Fitting a nanobody to a Brachyspira sugar-phosphate nucleotidyltransferase

How does a binder grip a surface where acidic and basic side chains mingle with aromatic rings? Charged groups resist giving up their water, while rings offer good packing only to a partner of matching shape. That is the problem at this site on a sugar-phosphate nucleotidyltransferase from Brachyspira, whose sequence here may cover just one domain. The structures and binding effects below come from a prediction model, so they are presumably sensible estimates, but none has been measured.

Target: MENNKNKSIRKLKTSSSIVKNYEYFTPSEAVYPIAELLKKYNINNILEPCDTNNNSNITKVLKEYNFNVYTSYIKENNYILNMPIQTNVFVVTNPPYSIKDDFIEKSIYLIEKNIINGFAFLLPTMALHGVKRHKFFNKLNNLGFSIKTLIFDKRVEFTSFENIKSLNKPWFDVAWFVFIKEKEVSNEVSFVKLQKKEKDNFEHLLV

Starting nanobody: QVQLVESGGGLVQPGRSLRLSCAASGYSGTIRYMAWYRQAPGKQRELVASIGIEGVTNYADSVKGRFTISRDNGKNTVYLQMNSLKPEDTAVYYCNVGGKEYWGQGTQVTVSS

Predicted complex (target, then binder):
């Protein structure tokens, strides 16, 4: 059985999944709510494990918010969540949706090893459903982690490298799923505004 | 070039108020995150207050209820209203935008009898 690193790389190369296309171009306006939430929790050190050369809008927005942002890229050994050289980081990313459960499971493992102190993933809102996901959520609650879901007021529009003009309207909505340690576990849904679309973070890459 | 110009510092008596402002010029578009930091002699620079593009604010515990941060996006300007000033608020106050990249030169606030 091939490991998760090989599965993610192959799925990105096959170009058959809408989830794969959205992994490349998180819009900046989708990042503001998680940046503002993490500032309220005095979180300062972030790992974005799906970024190369500090080019993702997640990395750029979080740096504008004065986070210390560390990055890694999926072509490295153990691409899902490489064992970072910095411990005590909070993970923020828009992971490959076809392997989202592998990302969640690895993140729980890293929490249990005291390597990371929480994580936030931009996922399809329907990821709230499912027996396997609820097992993950219950385990995180038992470890003292609250689950915060940030629901946007508008559909987030992803721009893919291959389909920039044809991907105005994804087939599903996304939300931030935030797993953050608190003294008292409190699972919450919050409703957040999707800010006006930015001039672009992606457009120079397409010329 | 991006330039940050702080104003509004000075010498005031305890219990009085000051309003700091910081205008950013040369920045294209709306600044996303704006913050005030301060540095007292012999101490490290510390966050006083911050405000994000969605209007979410954060305050150091020592200033909650006394200080209010606000912003004018049309002018790329951030303000710090400082009420009920105490001697321990004495510091150089720095404006920060764009992450770690852009800092003002600082404005002195001195609270003394």
């Amino acid at each position: 059985m091939e490991n998760n690193k090989n599965k993610s790389i192959r799925k990105l190369k096959t170009s058959s999944s809408i989830v794969k296309n959205y992994e490349y171009f998180t819009p900046s306006e989708a990042v503001y709510p998680i940046a503002e939430l993490l500032k309220k929790y005095n979180i300062n050190n972030i790992l974005e494990p799906c970024d190369t050369n500090n080019n993702s809008n997640i990395t750029k927005v979080l740096k504008e918010y004065n986070f210390n942002v560390y990055t890694s890229y999926i072509k490295e050994n153990n691409y899902i969540l490489n064992m970072p050289i910095q411990t005590n980081v909070f993970v923020v990313t828009n992971p490959p949706y076809s392997i989202k459960d592998d990302f969640i499971e690895k993140s729980i493992y890293l929490i249990e090893k005291n390597i990371i102190n929480g994580f936030a993933f931009l996922l399809p809102t329907m990821a709230l459903h499912g027996v396997k996901r609820h097992k993950f959520f219950n385990k995180l609650n038992n470890l003292g982690f609250s689950i915060k879901t940030l629901i946007f007021d508008k559909r987030v529009e992803f721009t893919s490298f291959e389909n920039i003009k044809s991907l105005n309207k994804p087939w599903f909505d996304v939300a931030w799923f935030v797993f953050i340690k608190e003294k008292e576990v409190s699972n919450e849904v919050s409703f957040v505004k999707l800010q006006k679309k930015e001039k672009d973070n992606f457009e120079h890459l397409l010329v | 070039q991006v330039q940050l110009v702080e104003s509004g510092g000075g010498l005031v008596q305890p219990g009085r108020s000051l309003r700091l402002s910081c205008a950013a010029s040369g920045y294209s578009g709306t600044i996303r995150y704006m913050a005030w930091y301060r540095q007292a002699p012999g101490k490290q620079r510390e966050l006083v207050a911050s405000i994000g593009i969605e209007g979410v604010t954060n305050y150091a515990d020592s200033v909650k209820g006394r200080f209010t941060i606000s912003r004018d996006n049309g002018k790329n300007t951030v303000y710090l209203q400082m009420n009920s000033l105490k001697p321990e608020d004495t510091a150089v106050y720095y404006c920060n935008v764009g992450g770690k990249e852009y800092w003002g030169q600082g404005t002195q606030v001195t609270v003394s009898s």

Numbering runs sequentially along each chain and follows no antibody scheme. Mutations are always in the binder, whose binding loops are CDR1, CDR2 and CDR3. Each design is made from the running best and compared with it, beginning with the starting nanobody.

What happens with R32→F in CDR1 and G52→M in CDR2? The arginine hydrogen-bonds to target Y32, packs against it and E64, and forms a salt bridge with target E198, while the glycine only grazes target E36 and Y65. Computed binding goes down sharply, and no reliable pose emerges. Losing the charge pair or crowding the glycine's position could each be responsible.

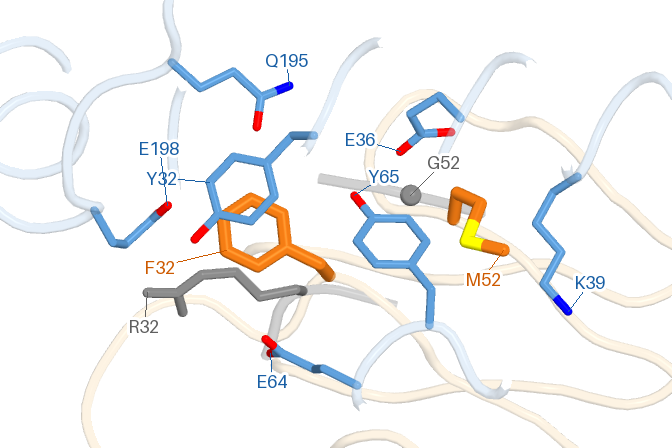
R32→F and G52→M near target Y32, E36, Y65 and E198, with old side chains gray, new ones orange and target residues blue. Each close-up shows one of several predicted models, with close polar atoms joined by dashes; the text goes by what most predictions agree on, which may be fewer bonds.

How does Y33→W in CDR1 fare? The tyrosine rests against target K39, E64, Y65 and N66. Predicted affinity decreases, and the binder's placement becomes uncertain. Tryptophan keeps the aromatic character, so its larger double ring is the likely difficulty among these close neighbours.

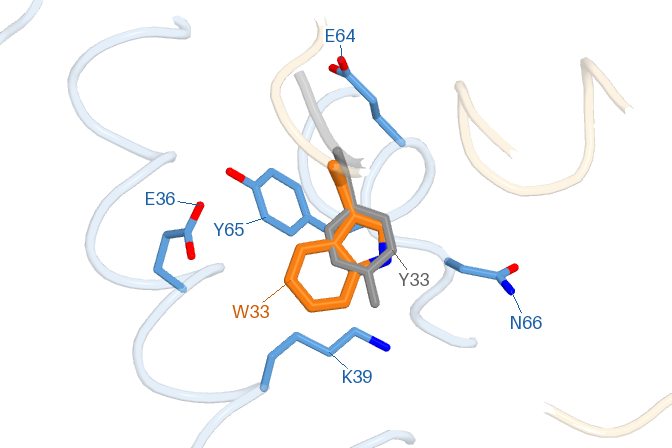
Y33→W beside target K39, E64, Y65 and N66.

What about E54→P in CDR2 with G99→Y in CDR3? The glutamate lies against target Y32, P33, E36 and Q195, and its backbone hydrogen-bonds to E36 despite their like charges. The glycine makes a backbone-to-backbone bond with target E64. Predicted affinity decreases greatly, leaving no dependable pose. Proline lacks a backbone NH and tyrosine is less flexible than glycine, so either might disrupt a backbone bond.

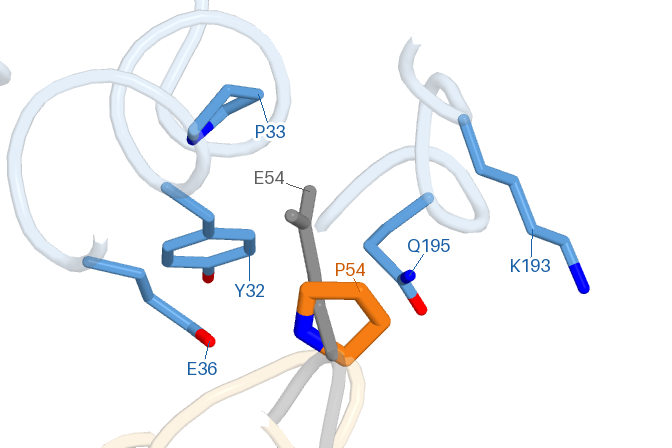
E54→P laid onto the earlier pose, near target Y32, P33, E36 and Q195.

What follows from R32→K together with G98→N in CDR3? The arginine links target Y32, E64 and E198, and the glycine just brushes target E64. Computed binding stays about level, so neither mutation is kept. Lysine retains the salt bridge and the packing on Y32, and asparagine hardly engages E64, while binder K100 loses its bonds to target N66 and N68. The preserved positive charge may help hold the pose.

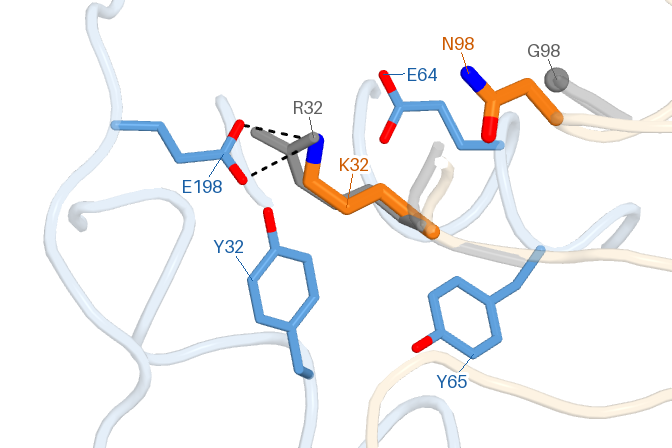
R32→K and G98→N with target Y32, E64, Y65 and E198.

How do Y27→W, R32→Q and G99→A act together? Binder Y27, in CDR1, scarcely reaches target E64, whereas R32 pairs with target E198 and G99 bonds to the backbone of E64. Computed binding goes down steeply, with no trustworthy pose. Neutral glutamine cannot form the salt bridge, although the other two mutations may share the blame.

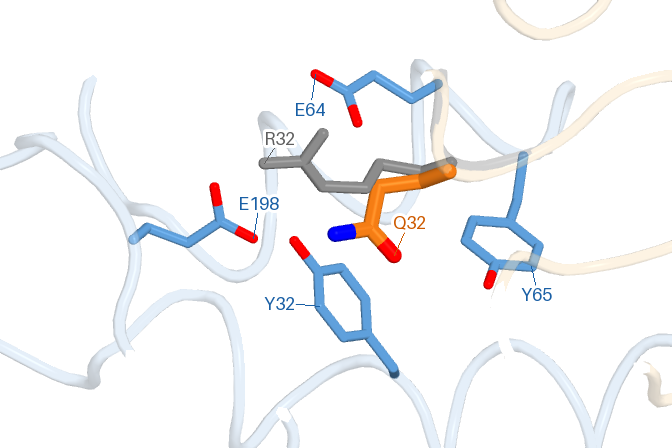
R32→Q laid onto the earlier pose, near target Y32, E64, Y65 and E198.

What do G55→K in CDR2 and G98→D in CDR3 do? These glycines make only glancing contact, with target E36 and E64 respectively. There is a large decrease in predicted affinity, and the model cannot settle on a pose. Repulsion between the aspartate and E64 is plausible, since neutral asparagine was accommodated there, but this pair does not isolate it.

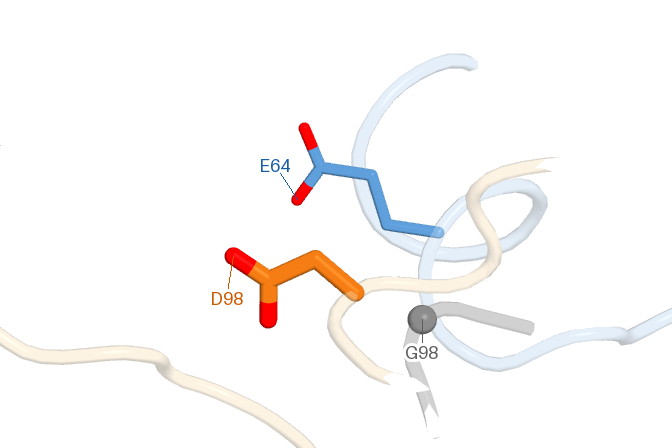
G98→D beside target E64.

What is the effect of Y33→I, N96→L and K100→S? All three original residues meet target N66: Y33 by packing, and N96 and K100, in CDR3, by hydrogen bonds. K100 also bonds to target N68. Computed binding goes far down, and the pose is no longer reliable. Leucine cannot replace asparagine's side-chain bond and isoleucine has no flat ring, so support around N66 may erode from several sides.

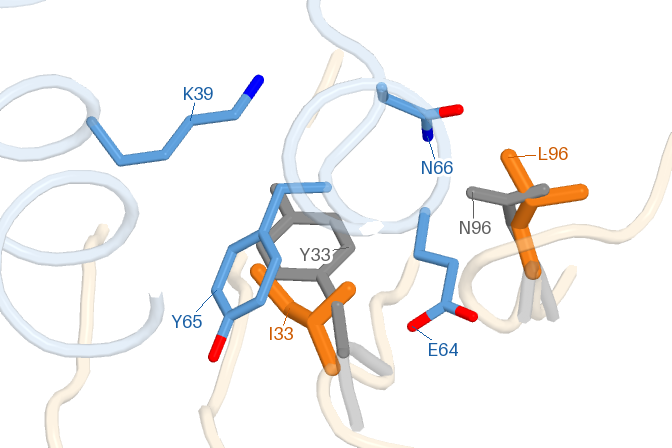
Y33→I and N96→L laid onto the earlier pose, near target K39, E64, Y65 and N66.

How does E54→K perform on its own? The glutamate sits close to the equally negative target E36 and packs on target Y32, P33 and Q195. Predicted affinity decreases sharply, and no convincing complex forms. Opposite charge to E36 is evidently not enough. Target K193 is also nearby and might repel a lysine.

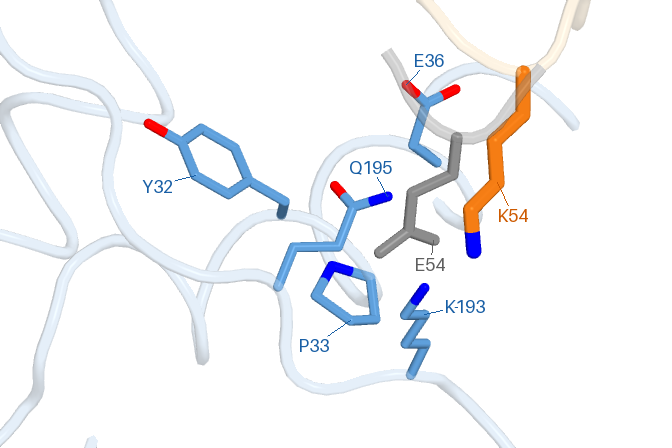
E54→K among target Y32, P33, E36, K193 and Q195.

What comes of I53→V and N58→D, both in CDR2? The isoleucine packs on target Y32 and bonds through its backbone to target E36 and Y65, while the asparagine bonds to the backbone of target K39. Computed binding goes down a long way, without a credible pose. These small changes may remove real contacts: valine is one carbon shorter, and aspartate cannot donate a hydrogen bond to a backbone carbonyl.

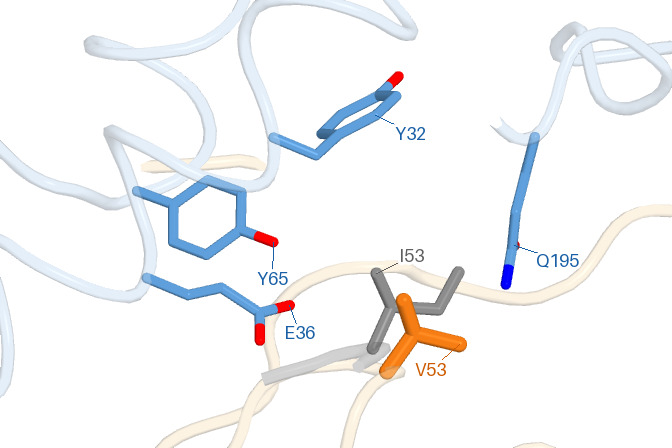
I53→V near target Y32, E36, Y65 and Q195.

What if Y33→F is combined with E54→N and V56→R? Binder Y33 leans on target K39 and E64 through N66. E54 and V56, in CDR2, both make backbone bonds to target E36, and the valine also packs on target K40. Predicted affinity decreases heavily, and the placement is unreliable. Arginine beside K40 could bring crowding and repulsion, though the three effects cannot be separated.

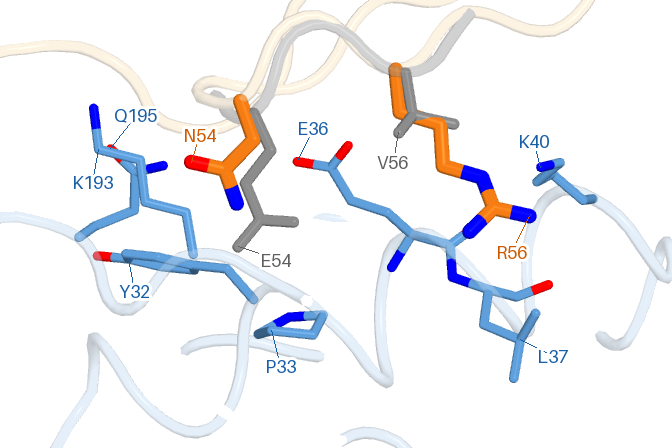
E54→N and V56→R laid onto the earlier pose, near target Y32, E36 and K40.

How does the binder respond to Y27→H in CDR1 and E101→Y in CDR3? The tyrosine only skims target E64, and the glutamate has no steady partner. Computed binding goes up greatly, and this design becomes the running best. H27 packs on target N201 and F202, and Y101 on target L206. Binder I31 and V97 also reach F202, and the backbone of binder T30 bonds to target E198, although binder K100 lets go of target N68. The gain probably comes from engaging the target's C-terminal stretch, but neither mutation can claim it alone.

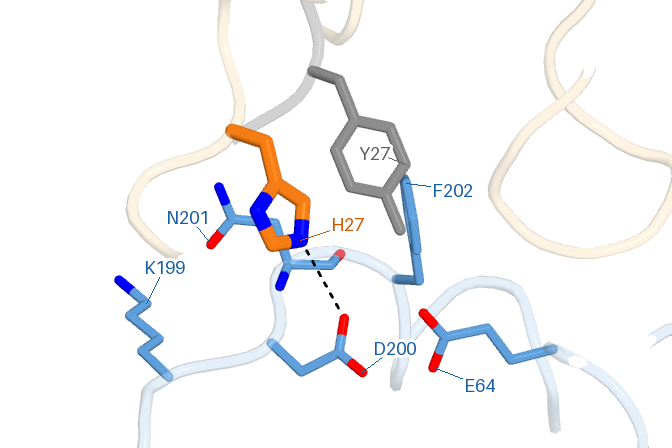
Y27→H with target E64, K199, D200, N201 and F202.

What does R32→K do alone in this setting? The arginine contacts target Y32 and E64 and pairs with target E198. Predicted affinity increases, making this the new running best. Lysine keeps the salt bridge and adds packing and a backbone bond to target Y65, while binder N58 gains a bond to target N42. Its slimmer tip may seat the loop better. The earlier level result with lysine involved G98→N and a different background, either of which could explain the difference.

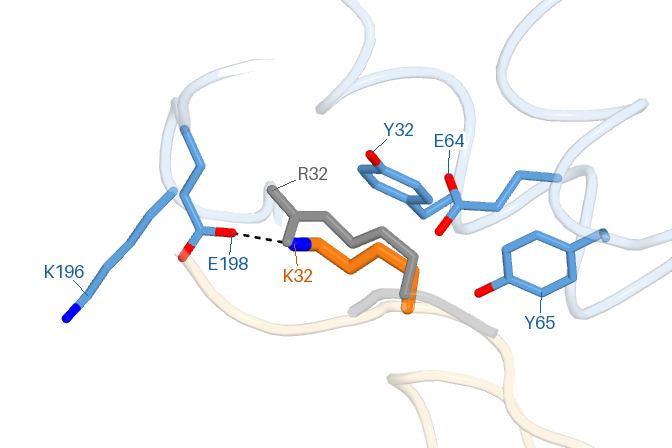
R32→K among target Y32, E64, Y65 and E198.

Does S28→T in CDR1 matter? The serine hydrogen-bonds to target N201 through both backbone and side chain. Predicted affinity is essentially unchanged, and serine stays. Threonine makes the same bonds, so the shared hydroxyl seems to do the work and the extra methyl adds little.

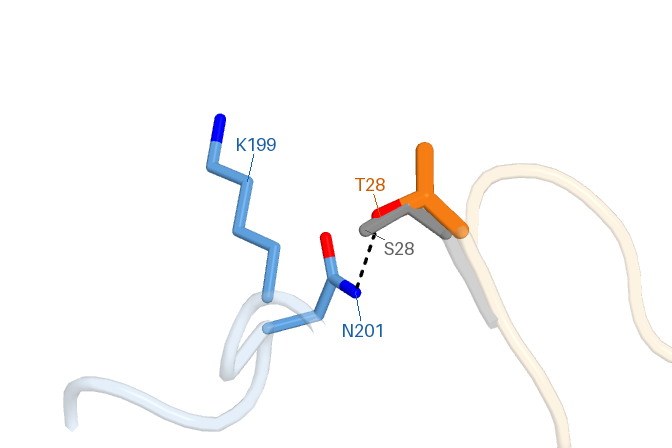
S28→T beside target K199 and N201.

What results from I53→H, G55→Y and G99→R? Binder I53 now packs on target Y32 and Q195, G55 grazes target E36, and G99 holds the backbone of target E64. Computed binding goes down drastically, with no firm pose. Histidine may suit the isoleucine's niche poorly, or position 99 may need glycine. Every design replacing either residue has had lower predicted affinity, but always with other mutations present.

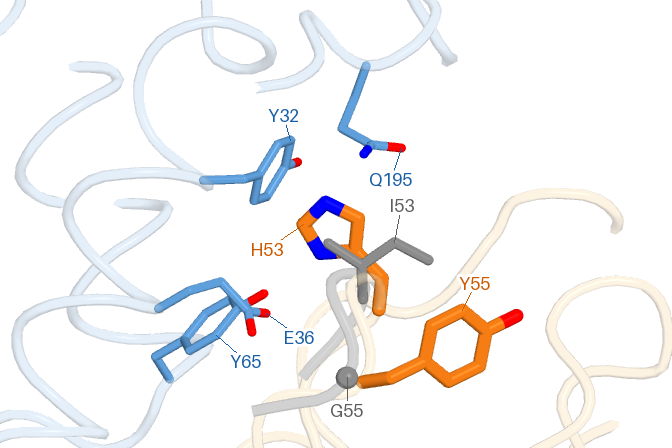
I53→H and G55→Y laid onto the earlier pose, near target Y32, E36, Y65 and Q195.

And G55→K by itself? The glycine has only a marginal contact with target E36. Computed binding holds steady, so the mutation is not carried forward. Lysine stays just as peripheral and presumably points into solvent. This shifts suspicion toward G98→D in the earlier pair, although the background has since changed.

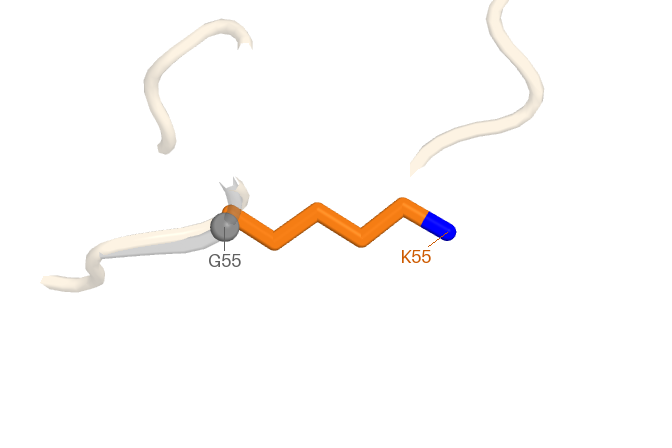
G55→K, with no target residue close enough to be drawn.

Where do S28→Y, T30→K and G52→N lead? In CDR1, the serine bonds to target N201 and the threonine's backbone to target E198, while the CDR2 glycine lies lightly against target E36 and Y65. Predicted affinity decreases markedly, and the pose is left in doubt. Tyrosine may be too large to reproduce the serine's bond, or position 52 may lack room for a side chain.

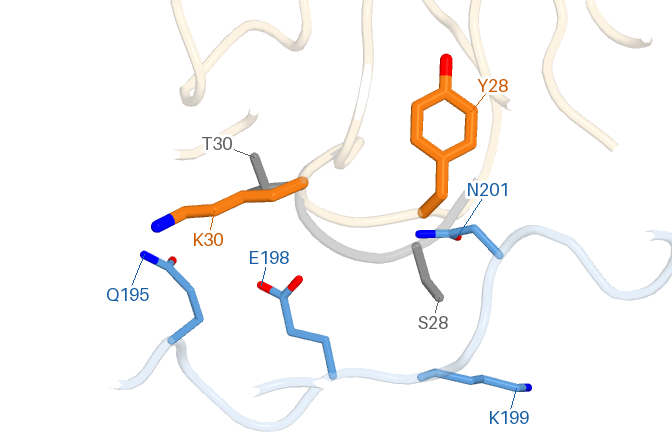
T30→K and S28→Y laid onto the earlier pose, near target E198, K199 and N201.

How do K32→L, G55→K and Y101→Q turn out? Binder K32 pairs with target E198, G55 brushes target E36, and Y101 packs on target H204 in the running best. Computed binding goes down substantially, though a pose remains. Leucine packs on target Y32, V61, E64 and Y65 but loses the salt bridge, K55 stays peripheral, and glutamine finds no steady partner. Binder H27, T30 and I31 lose contacts with target N201, E198 and F202 respectively. Since G55→K alone made little difference, the other two mutations probably loosen the hold on the C-terminal stretch.

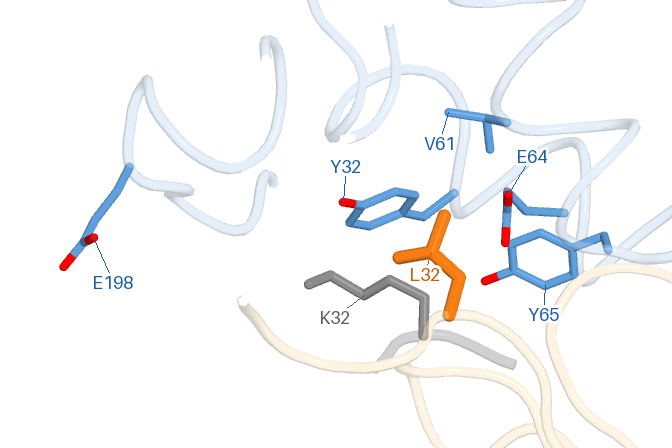
K32→L among target Y32, V61, E64, Y65 and E198.

What about Y33→F, E54→Y and G55→S? Binder Y33 packs on target K39, Y65 and N66, E54 sits against the like-charged target E36, and G55 hardly meets it. Predicted affinity increases, and all three mutations enter the running best. Y54 keeps the backbone bond to E36, packs on target Y32, P33, E36, K193 and Q195, and hydrogen-bonds to Q195 and the backbone of K193. F33 adds packing on target E64, S55 remains marginal, and binder I53 loses its bond to target Y65. The contacts suggest Y54 contributes most, offering a neutral ring and far-reaching hydroxyl that proline, lysine and asparagine lack, but no design isolates it.

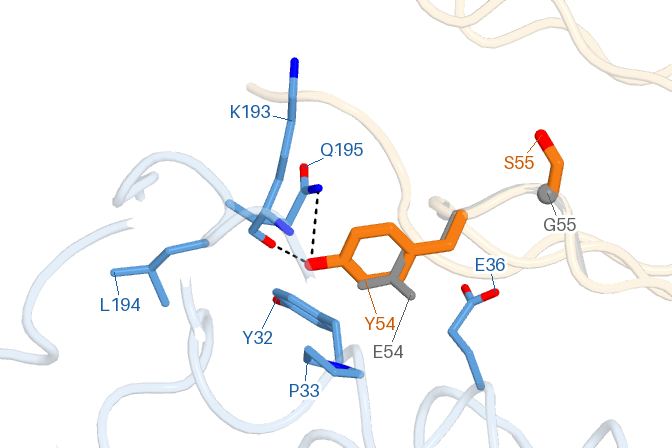
E54→Y and G55→S with target Y32, P33, E36, K193 and Q195.

This is the best design overall, with a confidently modelled interface and far higher predicted affinity than the start. It carries Y27→H, R32→K, Y33→F, E54→Y, G55→S and E101→Y.

Final nanobody: QVQLVESGGGLVQPGRSLRLSCAASGHSGTIKFMAWYRQAPGKQRELVASIGIYSVTNYADSVKGRFTISRDNGKNTVYLQMNSLKPEDTAVYYCNVGGKYYWGQGTQVTVSS

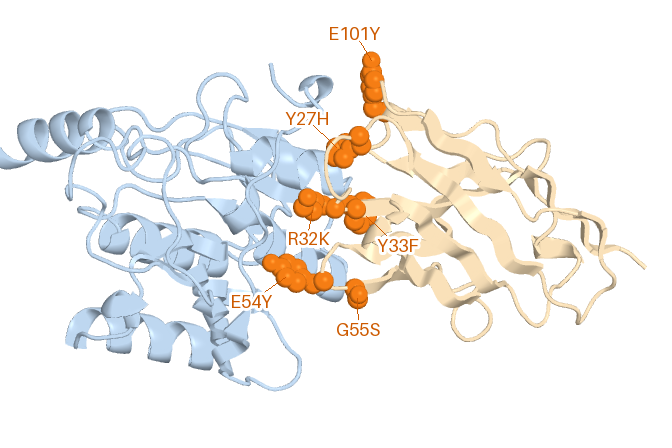
The final complex, with the target pale blue, the binder pale orange and side chains that differ from the start as orange spheres.

What does this target want from a binder? The predictions favor a positive charge at binder position 32, preferably lysine, to pair with target E198. They favor a single aromatic ring at binder 33 against target K39 and E64 through N66, and isoleucine at 53 with tyrosine at 54 against target Y32 and Q195. They also favor covering target N201, F202 and H204, using histidine at binder 27, a small hydroxyl side chain at 28, nonpolar residues at 31 and 97, and tyrosines at 101 and 102.

The models also support keeping the backbone bonds to target E36 and E64 and the hydrogen bonds from binder N58, N96 and framework Y37. Binder position 55 appears tolerant. The clearest choices to avoid are tryptophan at 33 and lysine at 54. On weaker evidence from combined mutations, the predictions also disfavor a neutral residue at 32, aspartate at 98, arginine at 56 and replacing the glycines at 52 and 99.